Designing a minibinder for general stress protein CsbD

The target is general stress protein CsbD from Ohtaekwangia koreensis, or possibly one domain of it.

Target sequence: MLNNQESESKSLPKTWVDQKANLRKKFTVLRDPDLNYEESEKTEMISKLQAKLGLSDERLLSIMEGR

Its site comprises the helical residues K25, K26, A51, K52, L53, R59 and I63, and the loop residues F27, T28, V29, R31, G54, L55 and R67. Nothing here has been tested in an assay: all structures and effects on binding are model predictions.

Starting binder, 94 residues: SREIEKLIKQIKKTLRKLKKAIGDSDAVEELAQDFNVLLVNLKEAGAAAGGMKKYRKLKKKLKKLFKKILKEAEKDGSMDKEDAEDYAKVAENN

Predicted structure:
Amino acid sequence: MLNNQESESKSLPKTWVDQKANLRKKFTVLRDPDLNYEESEKTEMISKLQAKLGLSDERLLSIMEGR
Amino acid sequence: SREIEKLIKQIKKTLRKLKKAIGDSDAVEELAQDFNVLLVNLKEAGAAAGGMKKYRKLKKKLKKLFKKILKEAEKDGSMDKEDAEDYAKVAENN
């Protein structure tokens, strides 16, 4: 079952494209290869970003959702 | 070179936000002046072949200046503490 509809109060989840865009807008050090991952590879991308940026995975996920 | 250019871009963004929030106070003007001095020095070092030690020192100074700007932005509320910490950690790690 999915998802954004139960919270319905009009907070739509960020798309995969938007999640990556949030990271790129915030951290100008990121390059295209750092974000060249499919949505199914999200965990791998975050692991590598954690190593590159020095941020926790929880913080990266939060930023991806616009927080 | 590319990392430095991106750091410069981020500093410009942060200074712009700070100026919008508190205007051209003495603190903002001092930070902007320090930034301009580093930009001139970086431009000169980038034109000189083999200036690796100078370039590395200027990059370090640019990171220190960025942390000062982030601290000022956090203090006046133009950037929340968590964002300022994110930017500082990322700059240090790169």
């Amino acid at each position: 079952m999915l998802n954004n509809q139960e919270s319905e109060s009009k907070s739509l989840p960020k798309t995969w494209v938007d999640q990556k865009a949030n990271l790129r807008k915030k951290f100008t050090v990121l390059r295209d290869p750092d974000l060249n991952y499919e949505e199914s590879e999200k965990t791998e991308m975050i692991s590598k970003l954690q190593a590159k940026l020095g941020l926790s995975d929880e913080r990266l996920l939060s930023i991806m959702e616009g927080r | 070179s590319r990392e430095i250019e991106k750091l410069i871009k981020q500093i410009k963004k942060t200074l712009r936000k700070l100026k919008k929030a508190i205007g051209d106070s003495d603190a903002v003007e001092e930070l902007a002046q320090d930034f301009n001095v580093l930009l001139v020095n970086l431009k000169e070092a980038g034109a000189a072949a083999g200036g690796m030690k100078k370039y590395r020192k200027l990059k370090k100074k640019l990171k220190k200046l960025f942390k000062k700007i982030l601290k000022e932005a956090e203090k006046d509320g133009s950037m929340d503490k968590e964002d300022a910490e994110d930017y500082a950690k990322v700059a240090e790690n790169n």

Each mutant makes one swap in the best design so far and is compared with that design. The model cannot place the starting binder on the target with confidence, so at first no residue has dependable contacts.

What does D83I do, replacing an acid in the binder's fourth helix with a branched hydrocarbon? The mutant is less likely to bind, by the model. Its placement is uncertain too, so no contact explains the decline.

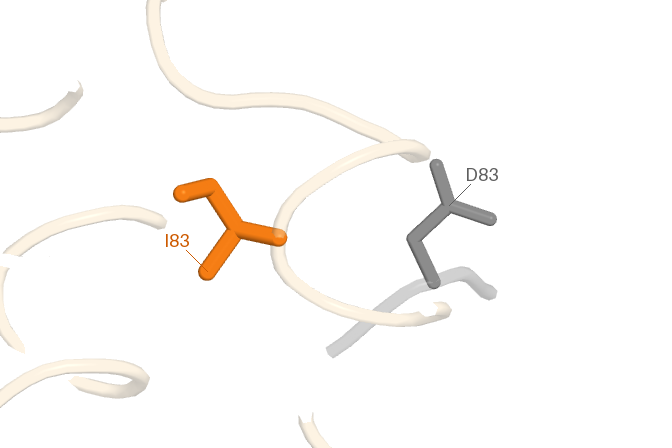
D83I with the binders superimposed and no target residue near enough to draw; close-ups show the old side chain in gray, the new in orange and target residues in blue. Only one of the repeated predictions is pictured each time, with dashes for its possible hydrogen bonds; the description keeps to bonds found in a majority of the models.

How about N93Q, which lengthens an amide near the end of that helix by one carbon? This is predicted to impair binding. The binder remains unsettled, and the cause is unclear.

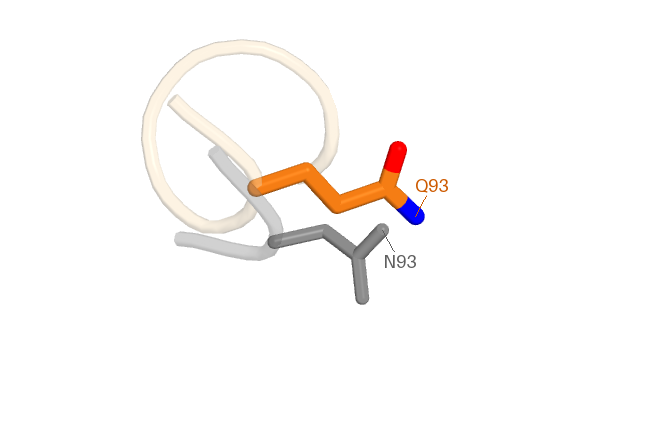
N93Q with the binders superimposed and no target residue close by.

Can Y87E, trading an aromatic ring in the fourth helix for an acid, make a difference? The result is inferior by the score. The ring may offer useful surface, though there is no trustworthy pose to confirm it.

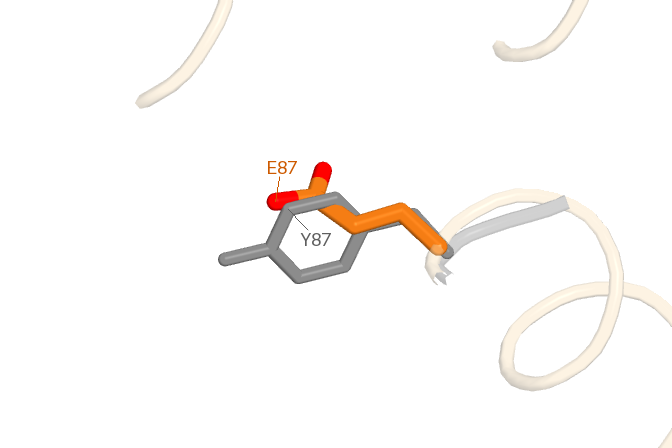
Y87E with the binders superimposed and no target residue within range.

What if R2S removes a long, positive side chain from the start of the first helix? Predicted binding is about the same, and the binder still has no clear position. The arginine stays.

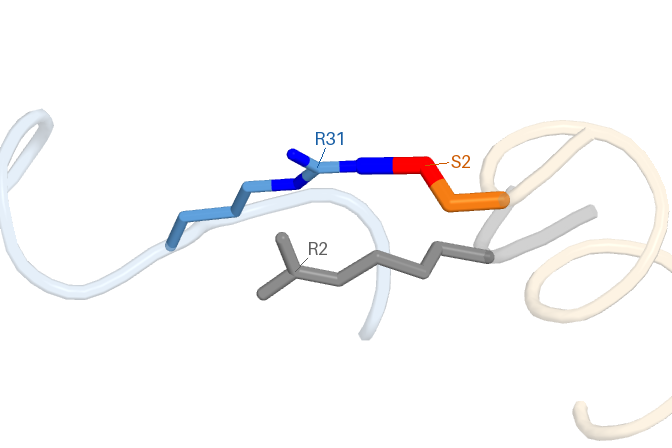
R2S, shown with target R31.

Does D86N matter, keeping the shape of a fourth-helix aspartate while removing its charge? It is predicted to weaken binding. Neither version docks convincingly, but so close a replacement hints that the charge is useful.

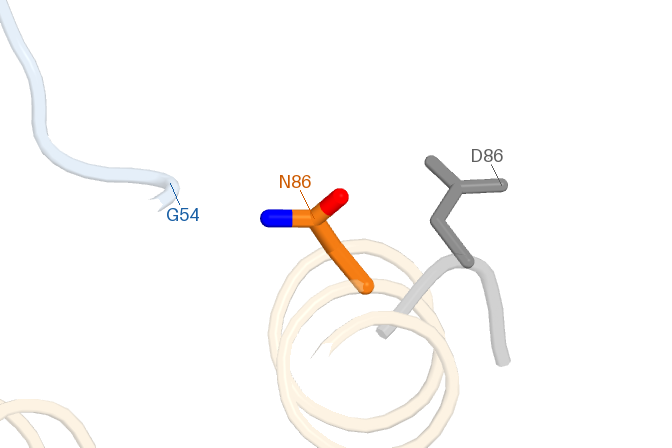
D86N with the binders superimposed, shown with target G54.

What comes of V90T, which puts a hydroxyl in place of a methyl in the fourth helix? The model finds this mutant less likely to bind. The position may prefer a nonpolar group, although the pose remains unresolved.

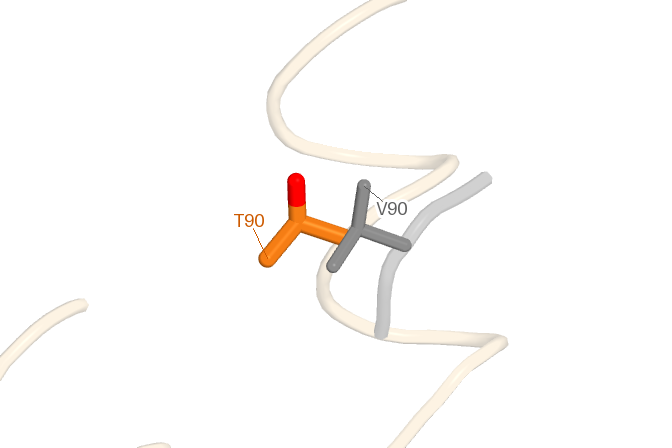
V90T with the binders superimposed and no target residue nearby.

And V90A, which keeps that position nonpolar but shrinks it? Predicted binding diminishes, again without a reliable pose. Taken with threonine, this suggests that valine supplies both useful bulk and a greasy surface.

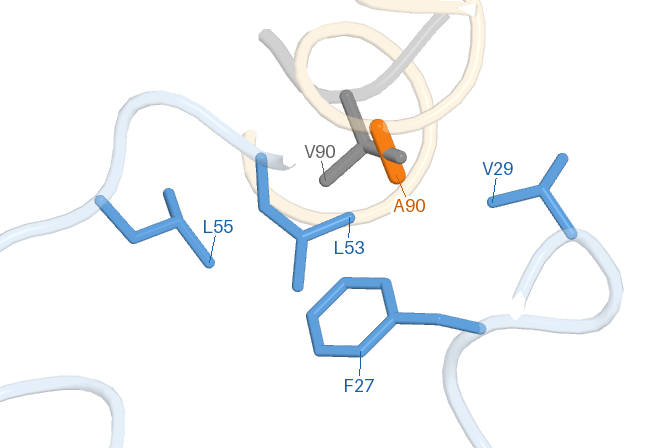
V90A, shown with target F27, V29, L53 and L55.

What happens when D80S exchanges an acid in a binder loop for a small, neutral residue? The swap is predicted to improve binding, and this becomes the best design so far. The binder now has a defined pose, yet S80 makes no consistent contact with the target. Any benefit is presumably indirect, perhaps through the loop's shape.

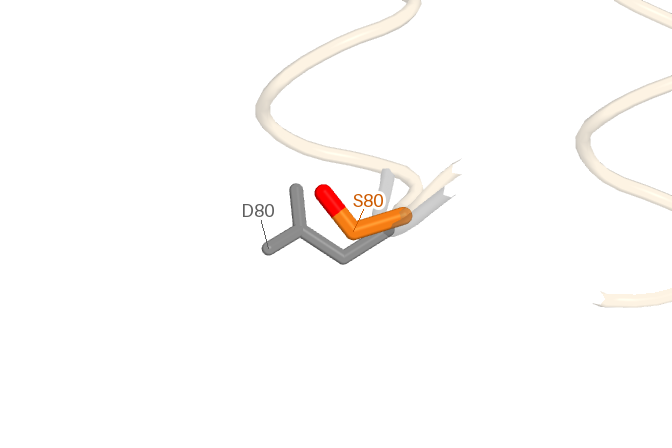
D80S, with no target residue close enough to show.

How does Q10F fare, placing a ring where a first-helix glutamine hydrogen bonds to target T28? It is inferior by the score, and the pose becomes uncertain. Phenylalanine cannot make that hydrogen bond, and its bulk may also fit poorly.

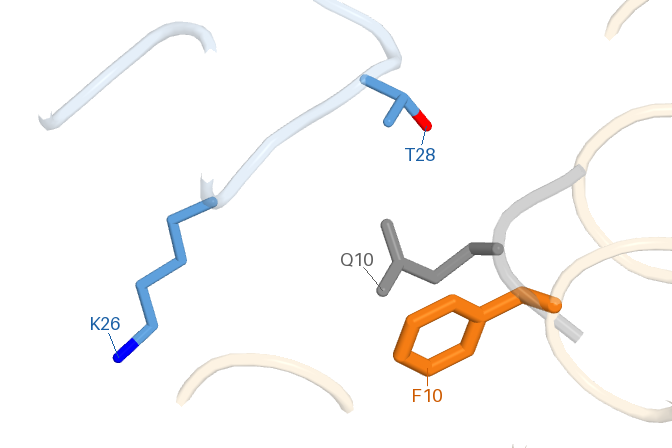
Q10F, shown with target K26 and T28.

What about D86F? Binder D86 now rests against target K26, F27 and R59, forming salt bridges with the lysine and arginine. The swap is predicted to weaken binding sharply, and no dependable pose survives. A ring might suit F27, but it probably cannot repay the loss of two charge pairs.

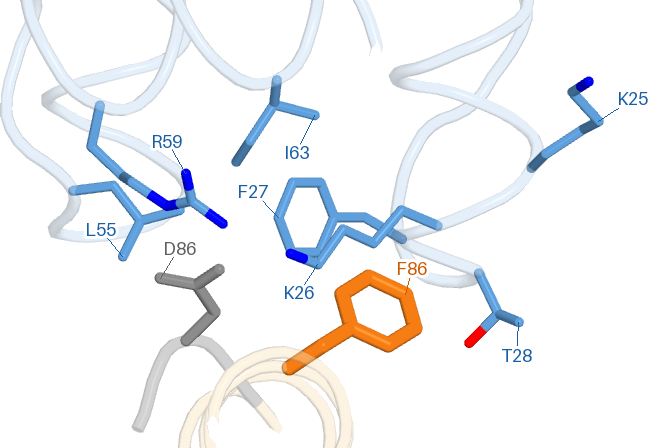
D86F with the binders superimposed, shown with target residues including K26, F27 and R59.

How does D86E compare, offering target K26 and R59 the same charge on a longer arm? This mutant is far less likely to bind, by the model, which can no longer place it. Charge alone seems insufficient: the extra carbon may carry the acid beyond the spot where it meets both partners.

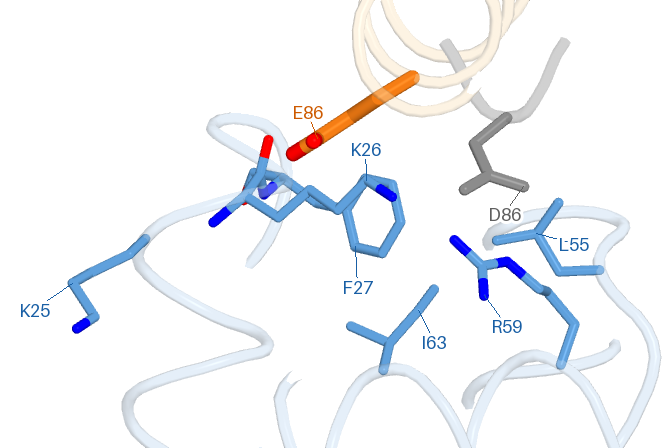
D86E with the binders superimposed, shown with target residues including K26, F27 and R59.

What does E82W do to a fourth-helix glutamate that lies against target R59 and forms a salt bridge with it? It greatly diminishes predicted binding, leaving the pose in doubt. Tryptophan can stack with arginine, but here the lost charge or added bulk seems to count for more.

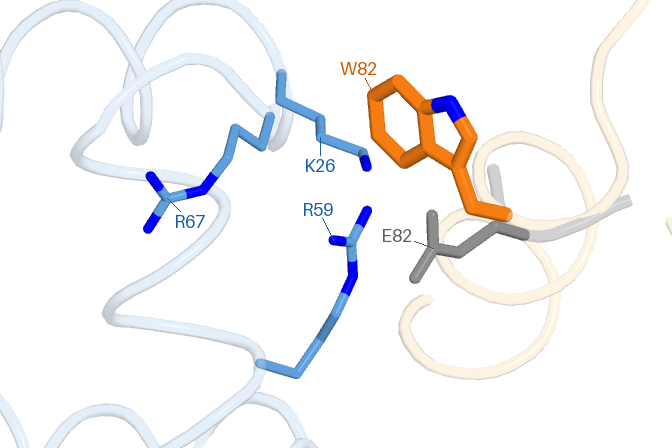
E82W with the binders superimposed, shown with target K26, R59 and R67.

What follows from R2Y, given that binder R2 now presses against target R31, positive beside positive? The swap is predicted to boost binding greatly and is carried forward with D80S. Y2 itself has no lasting target contact. Instead, binder K6 gives up its contacts with T28 and V29, while binder Q33 gains hydrogen bonds to the backbone of K25 and K26 and settles against T28. Relief of repulsion may let the binder shift. However, serine also removed the charge, to no effect in the starting design, so tyrosine itself or the presence of S80 may matter too.

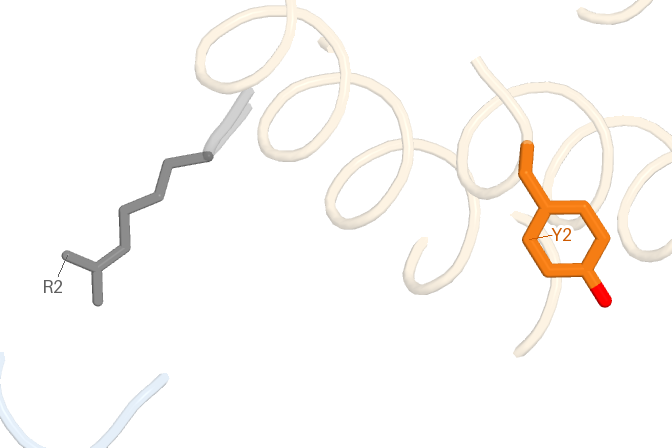
R2Y with the binders superimposed and no target residue in view.

What is the effect of Q33E in the second helix, where the glutamine hydrogen bonds to the backbone of target K25 and K26 and touches K26 and T28? By the score, the mutant is far inferior. E33 lies against F27 and hydrogen bonds to T28 and its backbone instead. Glutamine can donate hydrogen bonds to backbone carbonyls and a charged glutamate cannot, which probably explains why the original links vanish.

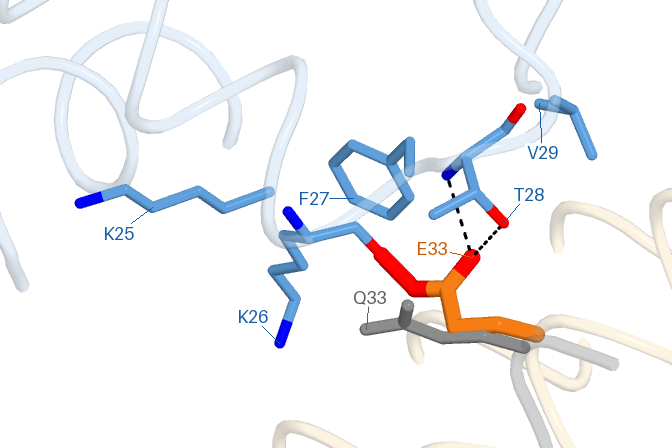
Q33E, shown with target K25, K26, F27, T28 and V29.

How does D83E turn out, extending an aspartate that forms a salt bridge with target K26? It is predicted to impair binding severely. E83 only grazes K26, and a salt bridge gained between binder E82 and target R67 does not compensate. The shorter acid appears better placed to meet the lysine.

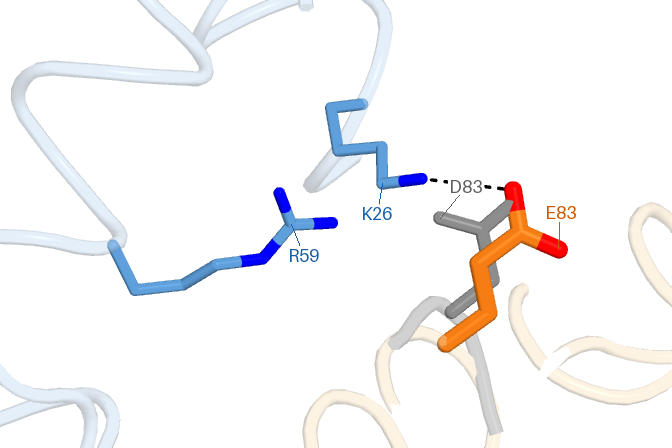
D83E, shown with target K26 and R59.

What about N93M, where the asparagine sits against target L53 and G54? This is predicted to strengthen binding, and it joins the swaps carried forward. M93 keeps both contacts and reaches K52, while binder V90 gains a backbone-to-backbone hydrogen bond with L53. A flexible, nonpolar chain plausibly suits the leucine and the hydrocarbon stem of the lysine. Glutamine's poorer showing in the starting design suggests that length alone is not the reason.

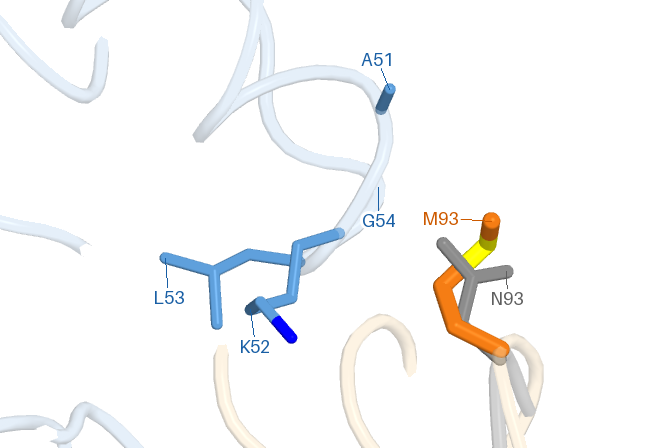
N93M, shown with target A51, K52, L53 and G54.

What does D86Q bring to the aspartate that now touches target K26, F27, L55 and R59 and pairs with both positive charges? The mutant is much less likely to bind, by the model, and loses its defined pose. Glutamine is both longer and neutral. With asparagine, phenylalanine and glutamate, it points to a need for short reach and negative charge together.

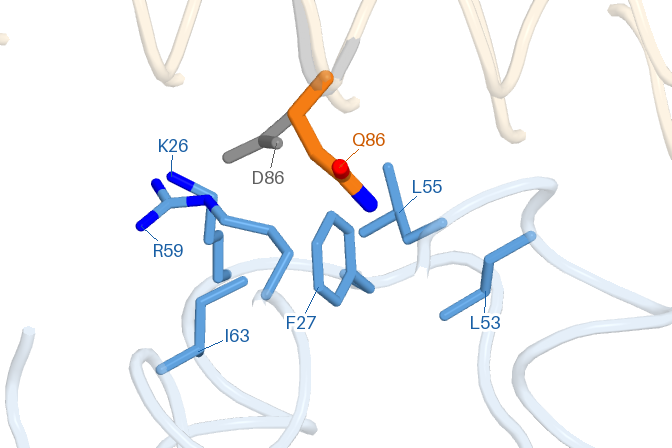
D86Q with the binders superimposed, shown with target residues including K26, F27, L55 and R59.

What if S80D restores the original acid to the loop, where serine has no regular target contact? Predicted binding is essentially unchanged, so S80 stays. D80 makes no consistent contact either, though binder E82 gains salt bridges with target R59 and R67. Serine's earlier advantage seems to depend on the rest of the sequence.

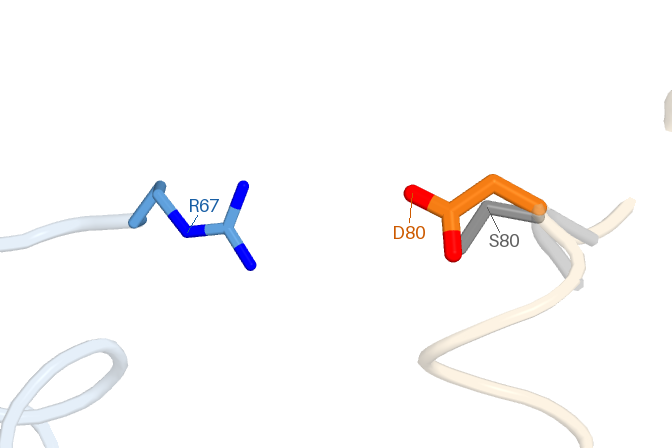
S80D, shown with target R67.

The best design overall is R2Y/D80S/N93M. It is far superior to the start by the score, and the model is confident of its interface.

Final sequence: SYEIEKLIKQIKKTLRKLKKAIGDSDAVEELAQDFNVLLVNLKEAGAAAGGMKKYRKLKKKLKKLFKKILKEAEKDGSMSKEDAEDYAKVAEMN

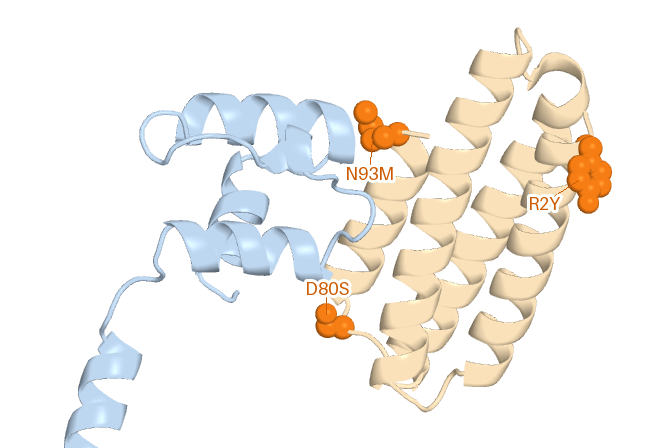
The final complex, with the target in pale blue, the binder in pale orange and the side chains that differ from the start as orange spheres.

For this target, the predictions favor a binder whose fourth helix meets a positive patch and the nonpolar surface beside it. Short acids at binder positions 83 and 86 pair with target K26 and R59. Binder Y87 lies against F27 and hydrogen bonds to the backbone of K26, K89 leans on L55, and the branched, nonpolar V90 covers F27 and L53. A long, nonpolar side chain such as M93 spans target K52 to G54.

On the second helix, the predictions favor an amide at position 33 to bond with the backbone of target K25 and K26. Binder V37 covers T28 and V29, V40 also touches V29, and N41 and E44 engage R31 through a hydrogen bond and a salt bridge, though no swap tests these four. Tyrosine is favored over arginine at position 2, apparently for indirect reasons.

The predictions argue against lengthening or neutralizing the acids at 83 and 86, placing an acid at 33 or 87, making 90 smaller or more polar, and putting bulky rings at 10 or 82. A positive side chain beside target R31 is probably best avoided as well.